Minibinder variants against a dipteran ubiquitin-like domain-containing protein

The target is a ubiquitin-like domain-containing protein from Diptera, or possibly one domain of it.

Target sequence: MQITIKVLKGQDCTLNVLPSSTILDVKKQIESALKIQASNQKLLLLGRPLNNEATVASYPNIKNGTKLNLVVMKPALRDCIHRAFRKYYTEQQSELLTNHFIADFEKRTKELSLDDLERLADNITSA

Starting binder sequence: SLAERASPFRSMSAADAEGFLEYFRDTLEARVKKAPSPKVEKLIEAIEEQIEALEEDPESEEVIASAASFIVDFLVQFAEIAEAANQ

Here is the predicted structure of the unmutated complex.
């Protein structure tokens, strides 16, 4: 079936999808077409977000000619960090590491002086 | 070690790497808005170069690896400077 992806402040695109396709599969097609990572995509039908693990067929309002709204989201920093830890740690461990990383980074960012930031810049850019 | 704590970030998706780099850039921009610094602005420009490379070629393993390496180096240096500041 053919559906239209409506992008705020962007060009719409048209996709051919199967009823057996998952919403994640649809997002991967959008990624190929629009170069927007699937993890940064939020697809809406009538204002309701669609579940990545659900199939197109599981949404009776998705049929030939249906228009879906795409909201392009920046990945939440928390999610980026959690995904990185999750490759090497359990879910519970990754949650803890993520919380500590964010809390520590934000605390340190507020404590650093301008001189500290300039040393950071010198170290990074002089390599 | 600190390098081992940053090790998970050596392998990321292009989108996640871009997200990290944008966070670093925004954080530094907020600081330089209050007190302009050519050195910090140079670092911001280096971050933006990595972001641009990811946006131009998000499937390149070399571009992703470069961004991940930059992020890890940033985190290691950030942590070392932050530890020294607390001494």
């Amino acid at each position: 079936m053919q559906i239209t992806i409506k992008v705020l402040k962007g060009q719409d695109c048209t996709l051919n999808v199967l009823p057996s396709s998952t919403i994640l599969d649809v997002k991967k097609q959008i990624e190929s077409a629009l170069k927007i990572q699937a993890s940064n995509q939020k697809l809406l039908l009538l204002g309701r977000p669609l579940n990545n693990e659900a199939t197109v067929a599981s949404y009776p309002n998705i049929k030939n000619g249906t228009k879906l709204n795409l909201v392009v989201m920046k990945p939440a920093l928390r999610d980026c960090i959690h995904r990185a830890f999750r490759k090497y740690y359990t879910e519970q461990q990754s949650e803890l590491l993520t919380n500590h990383f964010i809390a520590d980074f934000e605390k340190r960012t507020k404590e650093l002086s301008l001189d500290d930031l300039e040393r950071l810049a010198d170290n990074i850019t002089s390599a | 070690s600190l390098a081992e704590r940053a090790s998970p970030f050596r392998s990321m998706s292009a989108a996640d790497a871009e997200g990290f780099l944008e966070y670093f850039r925004d954080t530094l921009e907020a600081r330089v808005k209050k007190a302009p610094s050519p050195k910090v602005e140079k670092l911001i420009e280096a971050i933006e170069e990595q972001i641009e490379a990811l946006e131009e070629d998000p499937e390149s393993e070399e571009v992703i690896a470069s961004a991940a390496s930059f992020i890890v180096d940033f985190l290691v240096q950030f942590a070392e400077i932050a530890e020294a500041a607390n001494q």

All structures and binding effects described here are model predictions, and experiments might show something different.

The first variant carries S7R in the binder's first helix, and its predicted effect is neutral. Ser7 has no lasting contact with the target, and the longer arginine only grazes target Tyr88, apparently too lightly to matter. The starting design remains the baseline.

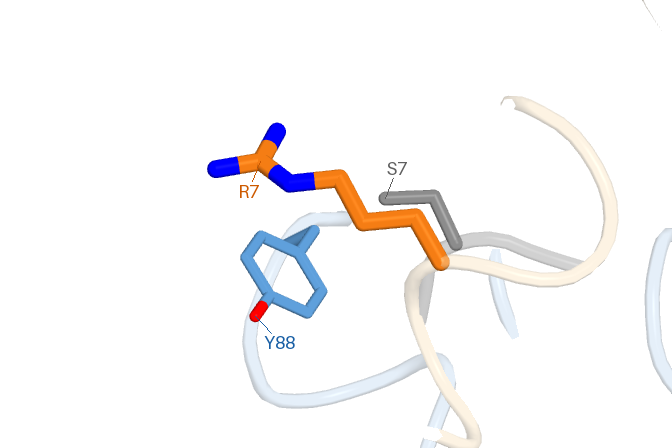
S7R beside target Tyr88, with the old side chain in gray, the new one in orange and the target residue in blue. Dashes in these pictures mark polar contacts in a single prediction; the text goes by what most predictions agree on, which may be fewer bonds.

F20L, in the second helix, has a positive predicted effect. Phe20 lies against target Leu77, Cys80, Ile81 and Phe101, whereas leucine here retains only Ile81. Elsewhere, binder Tyr23 gains a hydrogen bond to target Glu106, binder Pro8 gains a backbone hydrogen bond with target Lys87, and target Phe105 trades contact with binder Leu75 for Thr27. A smaller hydrophobic side chain may let the surrounding surfaces settle together better. F20L enters the baseline.

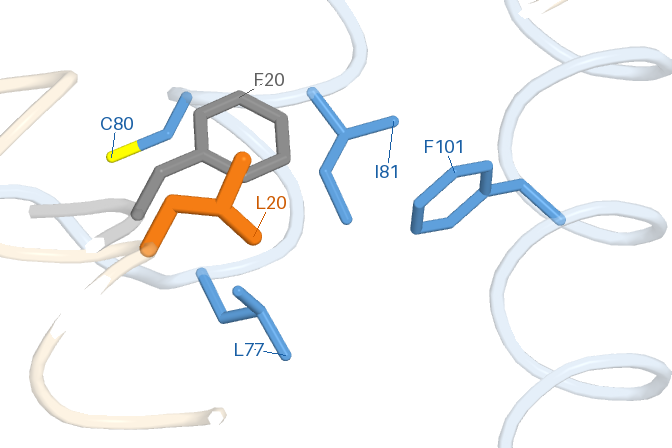
F20L with target Leu77, Cys80, Ile81 and Phe101.

For L43E/A82Q, in the third and fourth helices, the predicted effect is strongly negative. Leu43 sits among target Leu120, Ala121, Ile124 and Thr125, and glutamate loses Leu120. Gln82 keeps alanine's contact with target Arg108, adding Leu112 and a hydrogen bond to Glu111. Among other shifts, the salt bridge from binder Glu18 to target Lys74 breaks. The cost of placing a charge in a largely nonpolar patch is a likely cause, although neither mutation is tested alone. Both are dropped.

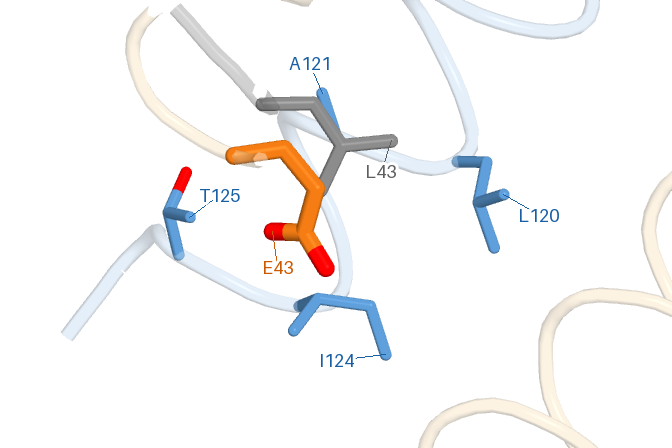
L43E with target Leu120, Ala121, Ile124 and Thr125.

A6Y, in the first helix, gives a positive predicted effect. Alanine makes no consistent contact, while tyrosine reaches target Phe101, which binder Leu2 ceases to touch. Binder Met12 also meets target Cys80, though binder Arg5 leaves target Leu97 and binder Pro8 loses its backbone hydrogen bond. Covering one aromatic ring with another plausibly outweighs these losses, and the mutation is carried forward.

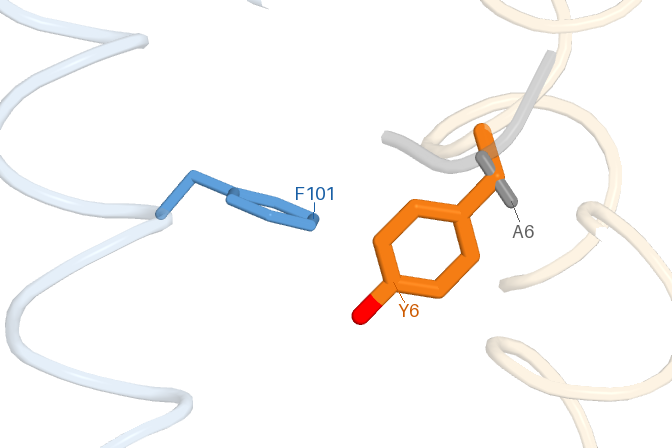
A6Y with target Phe101.

The predicted effect of S11D, also in the first helix, is neutral. Both residues make a backbone hydrogen bond with target Lys87. Aspartate gives up serine's other hydrogen bond to that lysine, rests against it instead and bonds to target Tyr88. The exchange appears even, and Ser11 stays.

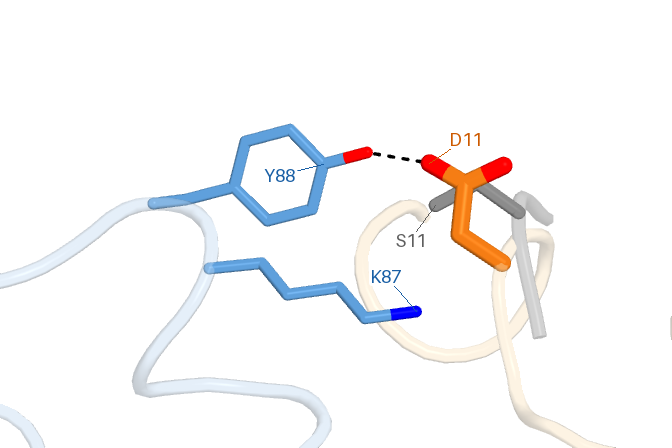
S11D with target Lys87 and Tyr88.

S7R/G19P pairs the earlier arginine with a mutation in the second helix, and the predicted effect is positive. Arg7 now lies against target Tyr88, where serine had no steady partner. Gly19 only skims target Leu77 and Cys80, while the proline ring fits against Pro75 and Cys80. Binder Leu20 also gains target Leu77 and binder Asp16 settles against target Arg83, as binder Phe9 loses target Ala84. Proline often disrupts helices, but here its rigidity and nonpolar surface may help. The earlier neutral result for S7R points toward Pro19, though G19P is never tested alone. Both mutations join the baseline.

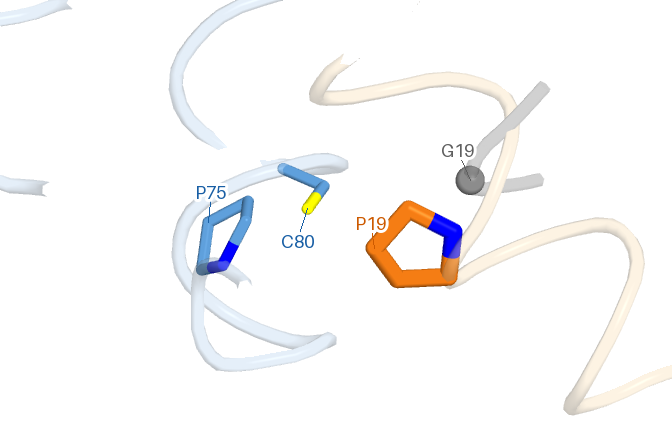
G19P with target Pro75 and Cys80.

With P19V, the predicted effect is negative. Valine keeps proline's contacts with target Pro75 and Cys80 and adds Leu77, but binder Leu20 loses both Leu77 and Ile81, and binder Asp16 fits less closely against target Arg83. The branched side chain may gain its contact at its neighbor's expense. Pro19 is retained.

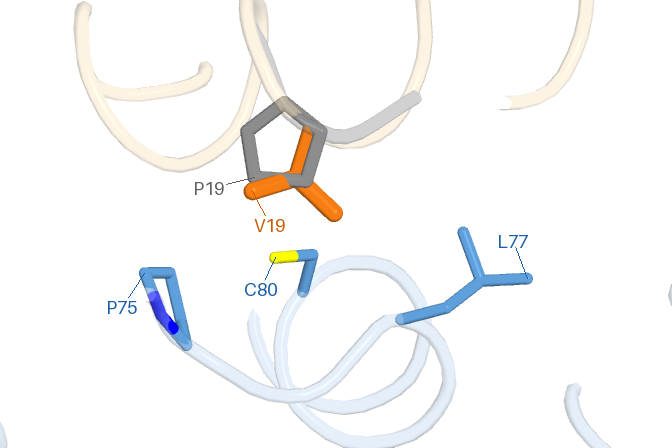
P19V with target Pro75, Leu77 and Cys80.

E18N, in the second helix, is neutral in its predicted effect. The salt bridge to target Lys74 becomes a hydrogen bond. A polar partner seems sufficient, perhaps because binder Glu22 also pairs with this lysine. The baseline is unchanged.

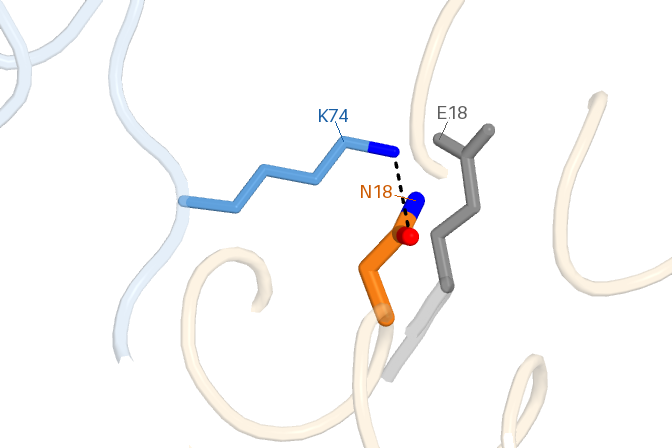
E18N with target Lys74.

N86Q, near the end of the fourth helix, has no appreciable predicted effect. Asparagine brushes target Arg108 and Glu111, and glutamine brushes only Arg108. Binder Phe78 loses target Thr109 without evident cost. Position 86 appears peripheral and remains asparagine.

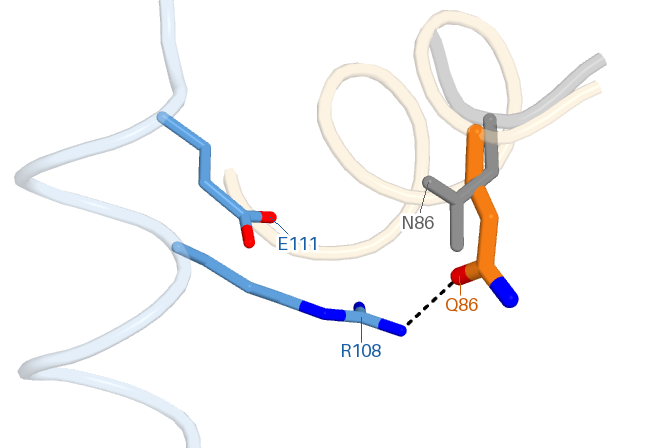
N86Q with target Arg108 and Glu111.

Shortening an acidic side chain in the second helix with E22D has a neutral predicted effect. Aspartate preserves the salt bridge to target Lys74, whose flexibility probably accommodates either length, although binder Lys42 loses contact with target Thr125. The baseline keeps Glu22.

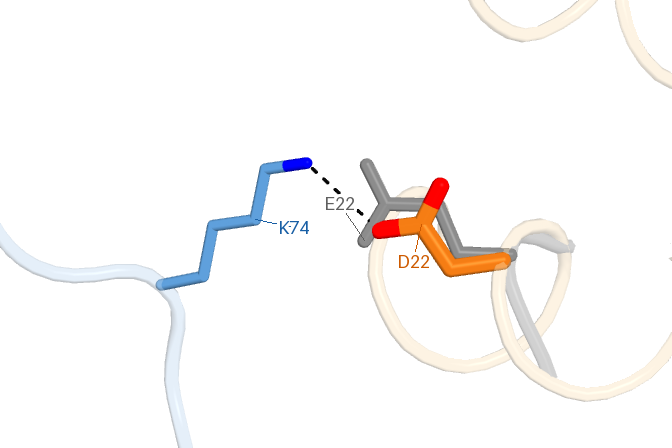
E22D with target Lys74.

E59Y, in the loop between the third and fourth helices, has a negative predicted effect. Glutamate scarcely reaches target Leu34 and Lys35, while tyrosine lies against both and hydrogen-bonds to the Leu34 backbone. These added contacts do not explain the result. The mutation is discarded.

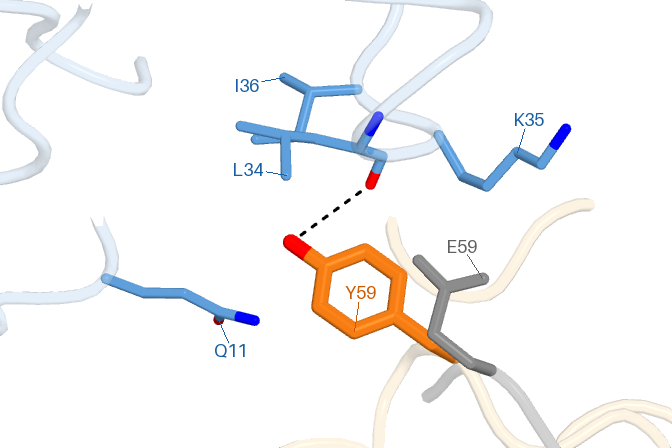
E59Y with target Gln11, Leu34, Lys35 and Ile36.

For K39R, in the third helix, the predicted effect is neutral. Lysine contacts target Glu118 and Asp122 and forms a salt bridge with the latter, while arginine bridges to both. An extra ion pair may add little where water competes for the charges. Lys39 stays.

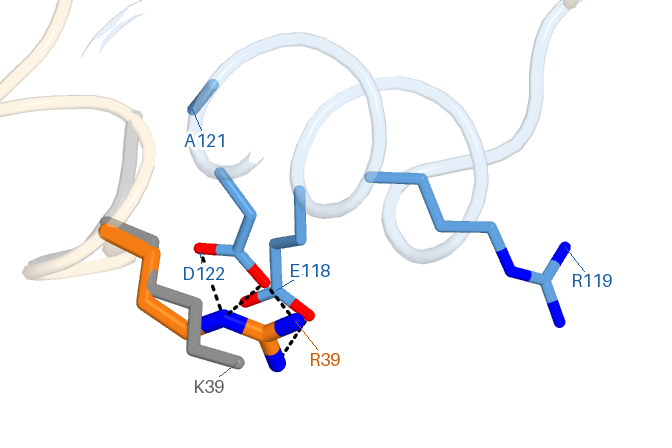
K39R with target Glu118, Arg119, Ala121 and Asp122.

The predicted effect of Y23I, in the second helix, is negative. Tyrosine spans target Leu77, Phe105 and Glu106 and hydrogen-bonds to the glutamate. Isoleucine keeps the hydrophobic partners but loses Glu106, and binder Thr27 and Phe74 both part from target Phe105. Hydrophobicity alone does not seem to replace a long ring with a polar tip, and Tyr23 is kept.

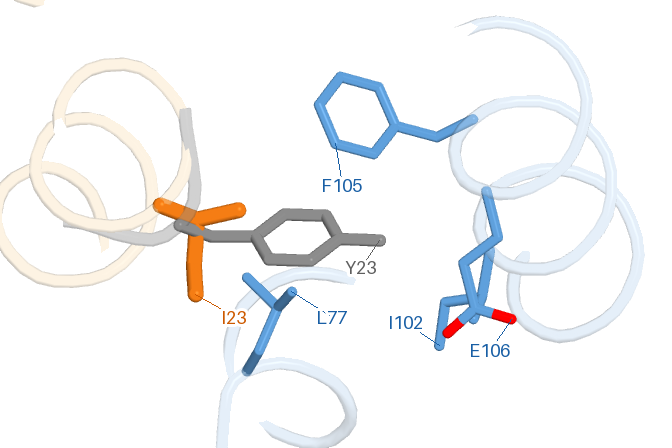
Y23I with target Leu77, Ile102, Phe105 and Glu106.

R7Y produces a neutral predicted effect. Arginine and tyrosine each rest against target Tyr88, which suggests that this contact does not depend on a positive charge. Arg7 remains in the baseline.

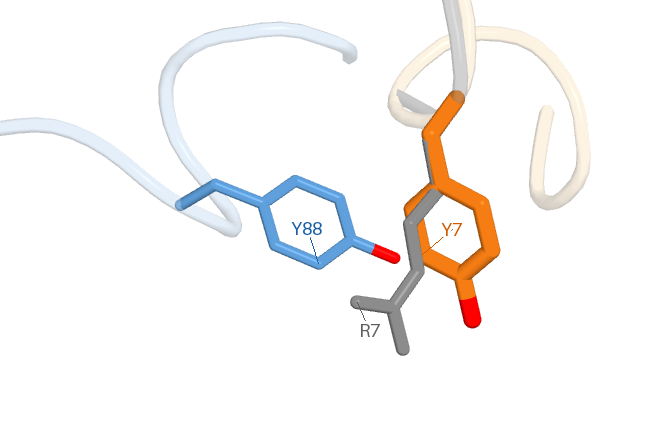
R7Y with target Tyr88.

A46T, in the third helix, has a negligible predicted effect. Either residue only grazes target Thr125, so the added hydroxyl and methyl groups apparently find little to engage. Binder Phe78 again loses target Thr109. The mutation is not retained.

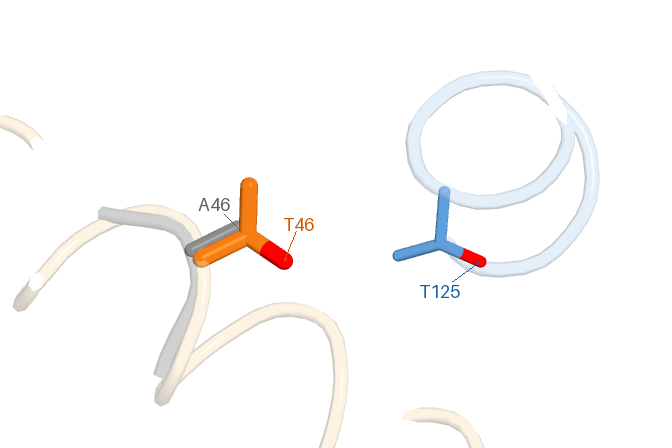
A46T with target Thr125.

With S13N, in the loop after the first helix, the predicted effect is neutral. Neither side chain holds a contact with the target. Elsewhere, binder Glu59 comes near the like-charged target Glu31, with no apparent penalty. Ser13 stays.

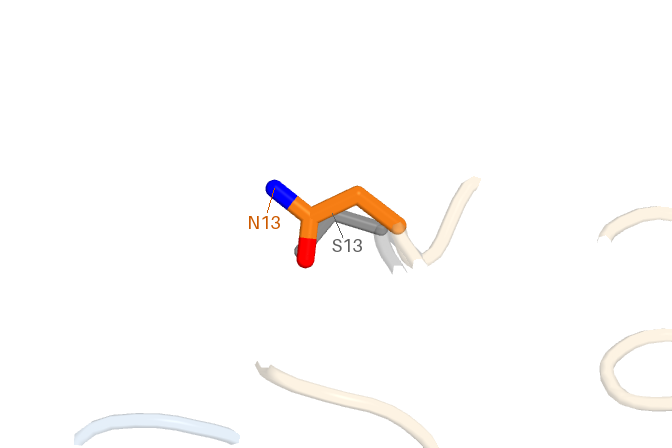
S13N, with the old binder laid onto the new pose and no target residue near enough to draw.

A35I/D73T alters the loop after the second helix and a site in the fourth, with a neutral predicted effect. Isoleucine turns alanine's glancing contact with target Leu114 into a fuller one. Threonine gives up aspartate's faint contact with target Ile124, which binder Phe74 now meets. The mutations may each do little or may offset one another, and neither is kept.

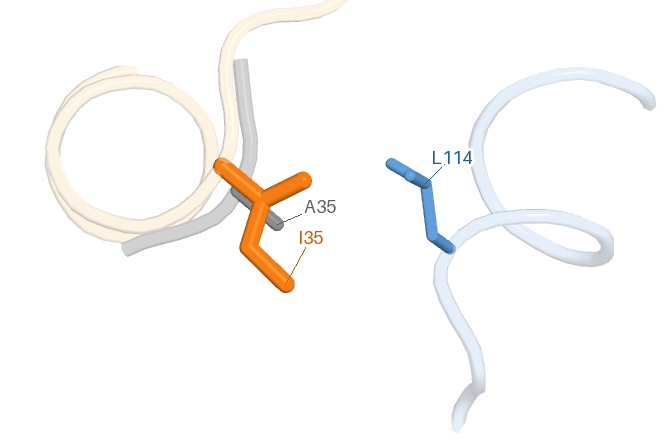
A35I with target Leu114.

The best design overall is A6Y/S7R/G19P/F20L. Relative to the start, the combined predicted effect is strongly positive, and the interface is modelled with confidence.

Final binder sequence: SLAERYRPFRSMSAADAEPLLEYFRDTLEARVKKAPSPKVEKLIEAIEEQIEALEEDPESEEVIASAASFIVDFLVQFAEIAEAANQ

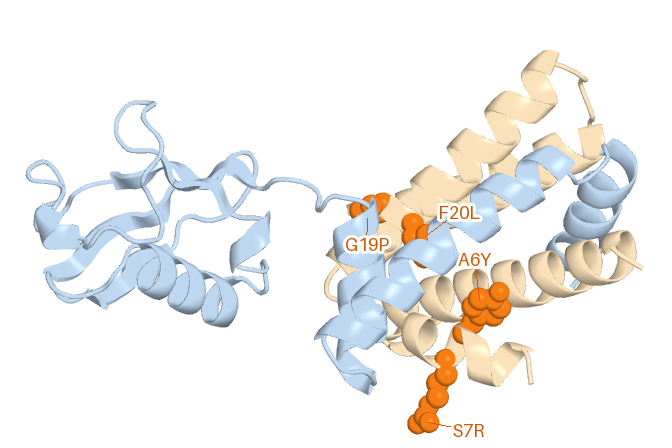
The final complex, with the target in pale blue, the binder in pale orange and the side chains that differ from the start as orange spheres.

Against this target, the predictions favor a closely fitted nonpolar surface over two helical regions. In the first, target Leu77, Cys80, Ile81, Phe85, Phe101 and Phe105 meet the binder's first two helices. Alongside binder Pro8, Phe9 and Phe24, the preferred side chains are an aromatic ring at 6, proline at 19, leucine over phenylalanine at 20, and tyrosine at 23, where it can also hydrogen-bond to target Glu106. In the second, target Leu120 and Ile124 are covered by binder Leu43, Phe70, Phe74, Phe78 and Ile81. Of these, only Leu43 is varied, and only in a pair, so the case for the others rests on their modelled contacts.

Around this core, binder acids at 16, 18 and 22 face target Arg83 and Lys74, and a basic residue at 39 faces target Glu118 and Asp122. Conservative mutations at 18, 22 and 39 leave predicted binding about the same. The predictions argue against valine at 19, isoleucine at 23, tyrosine at 59 and probably a negative charge at 43. They favor side chains that fit together with their neighbors, even over alternatives that touch more of the target.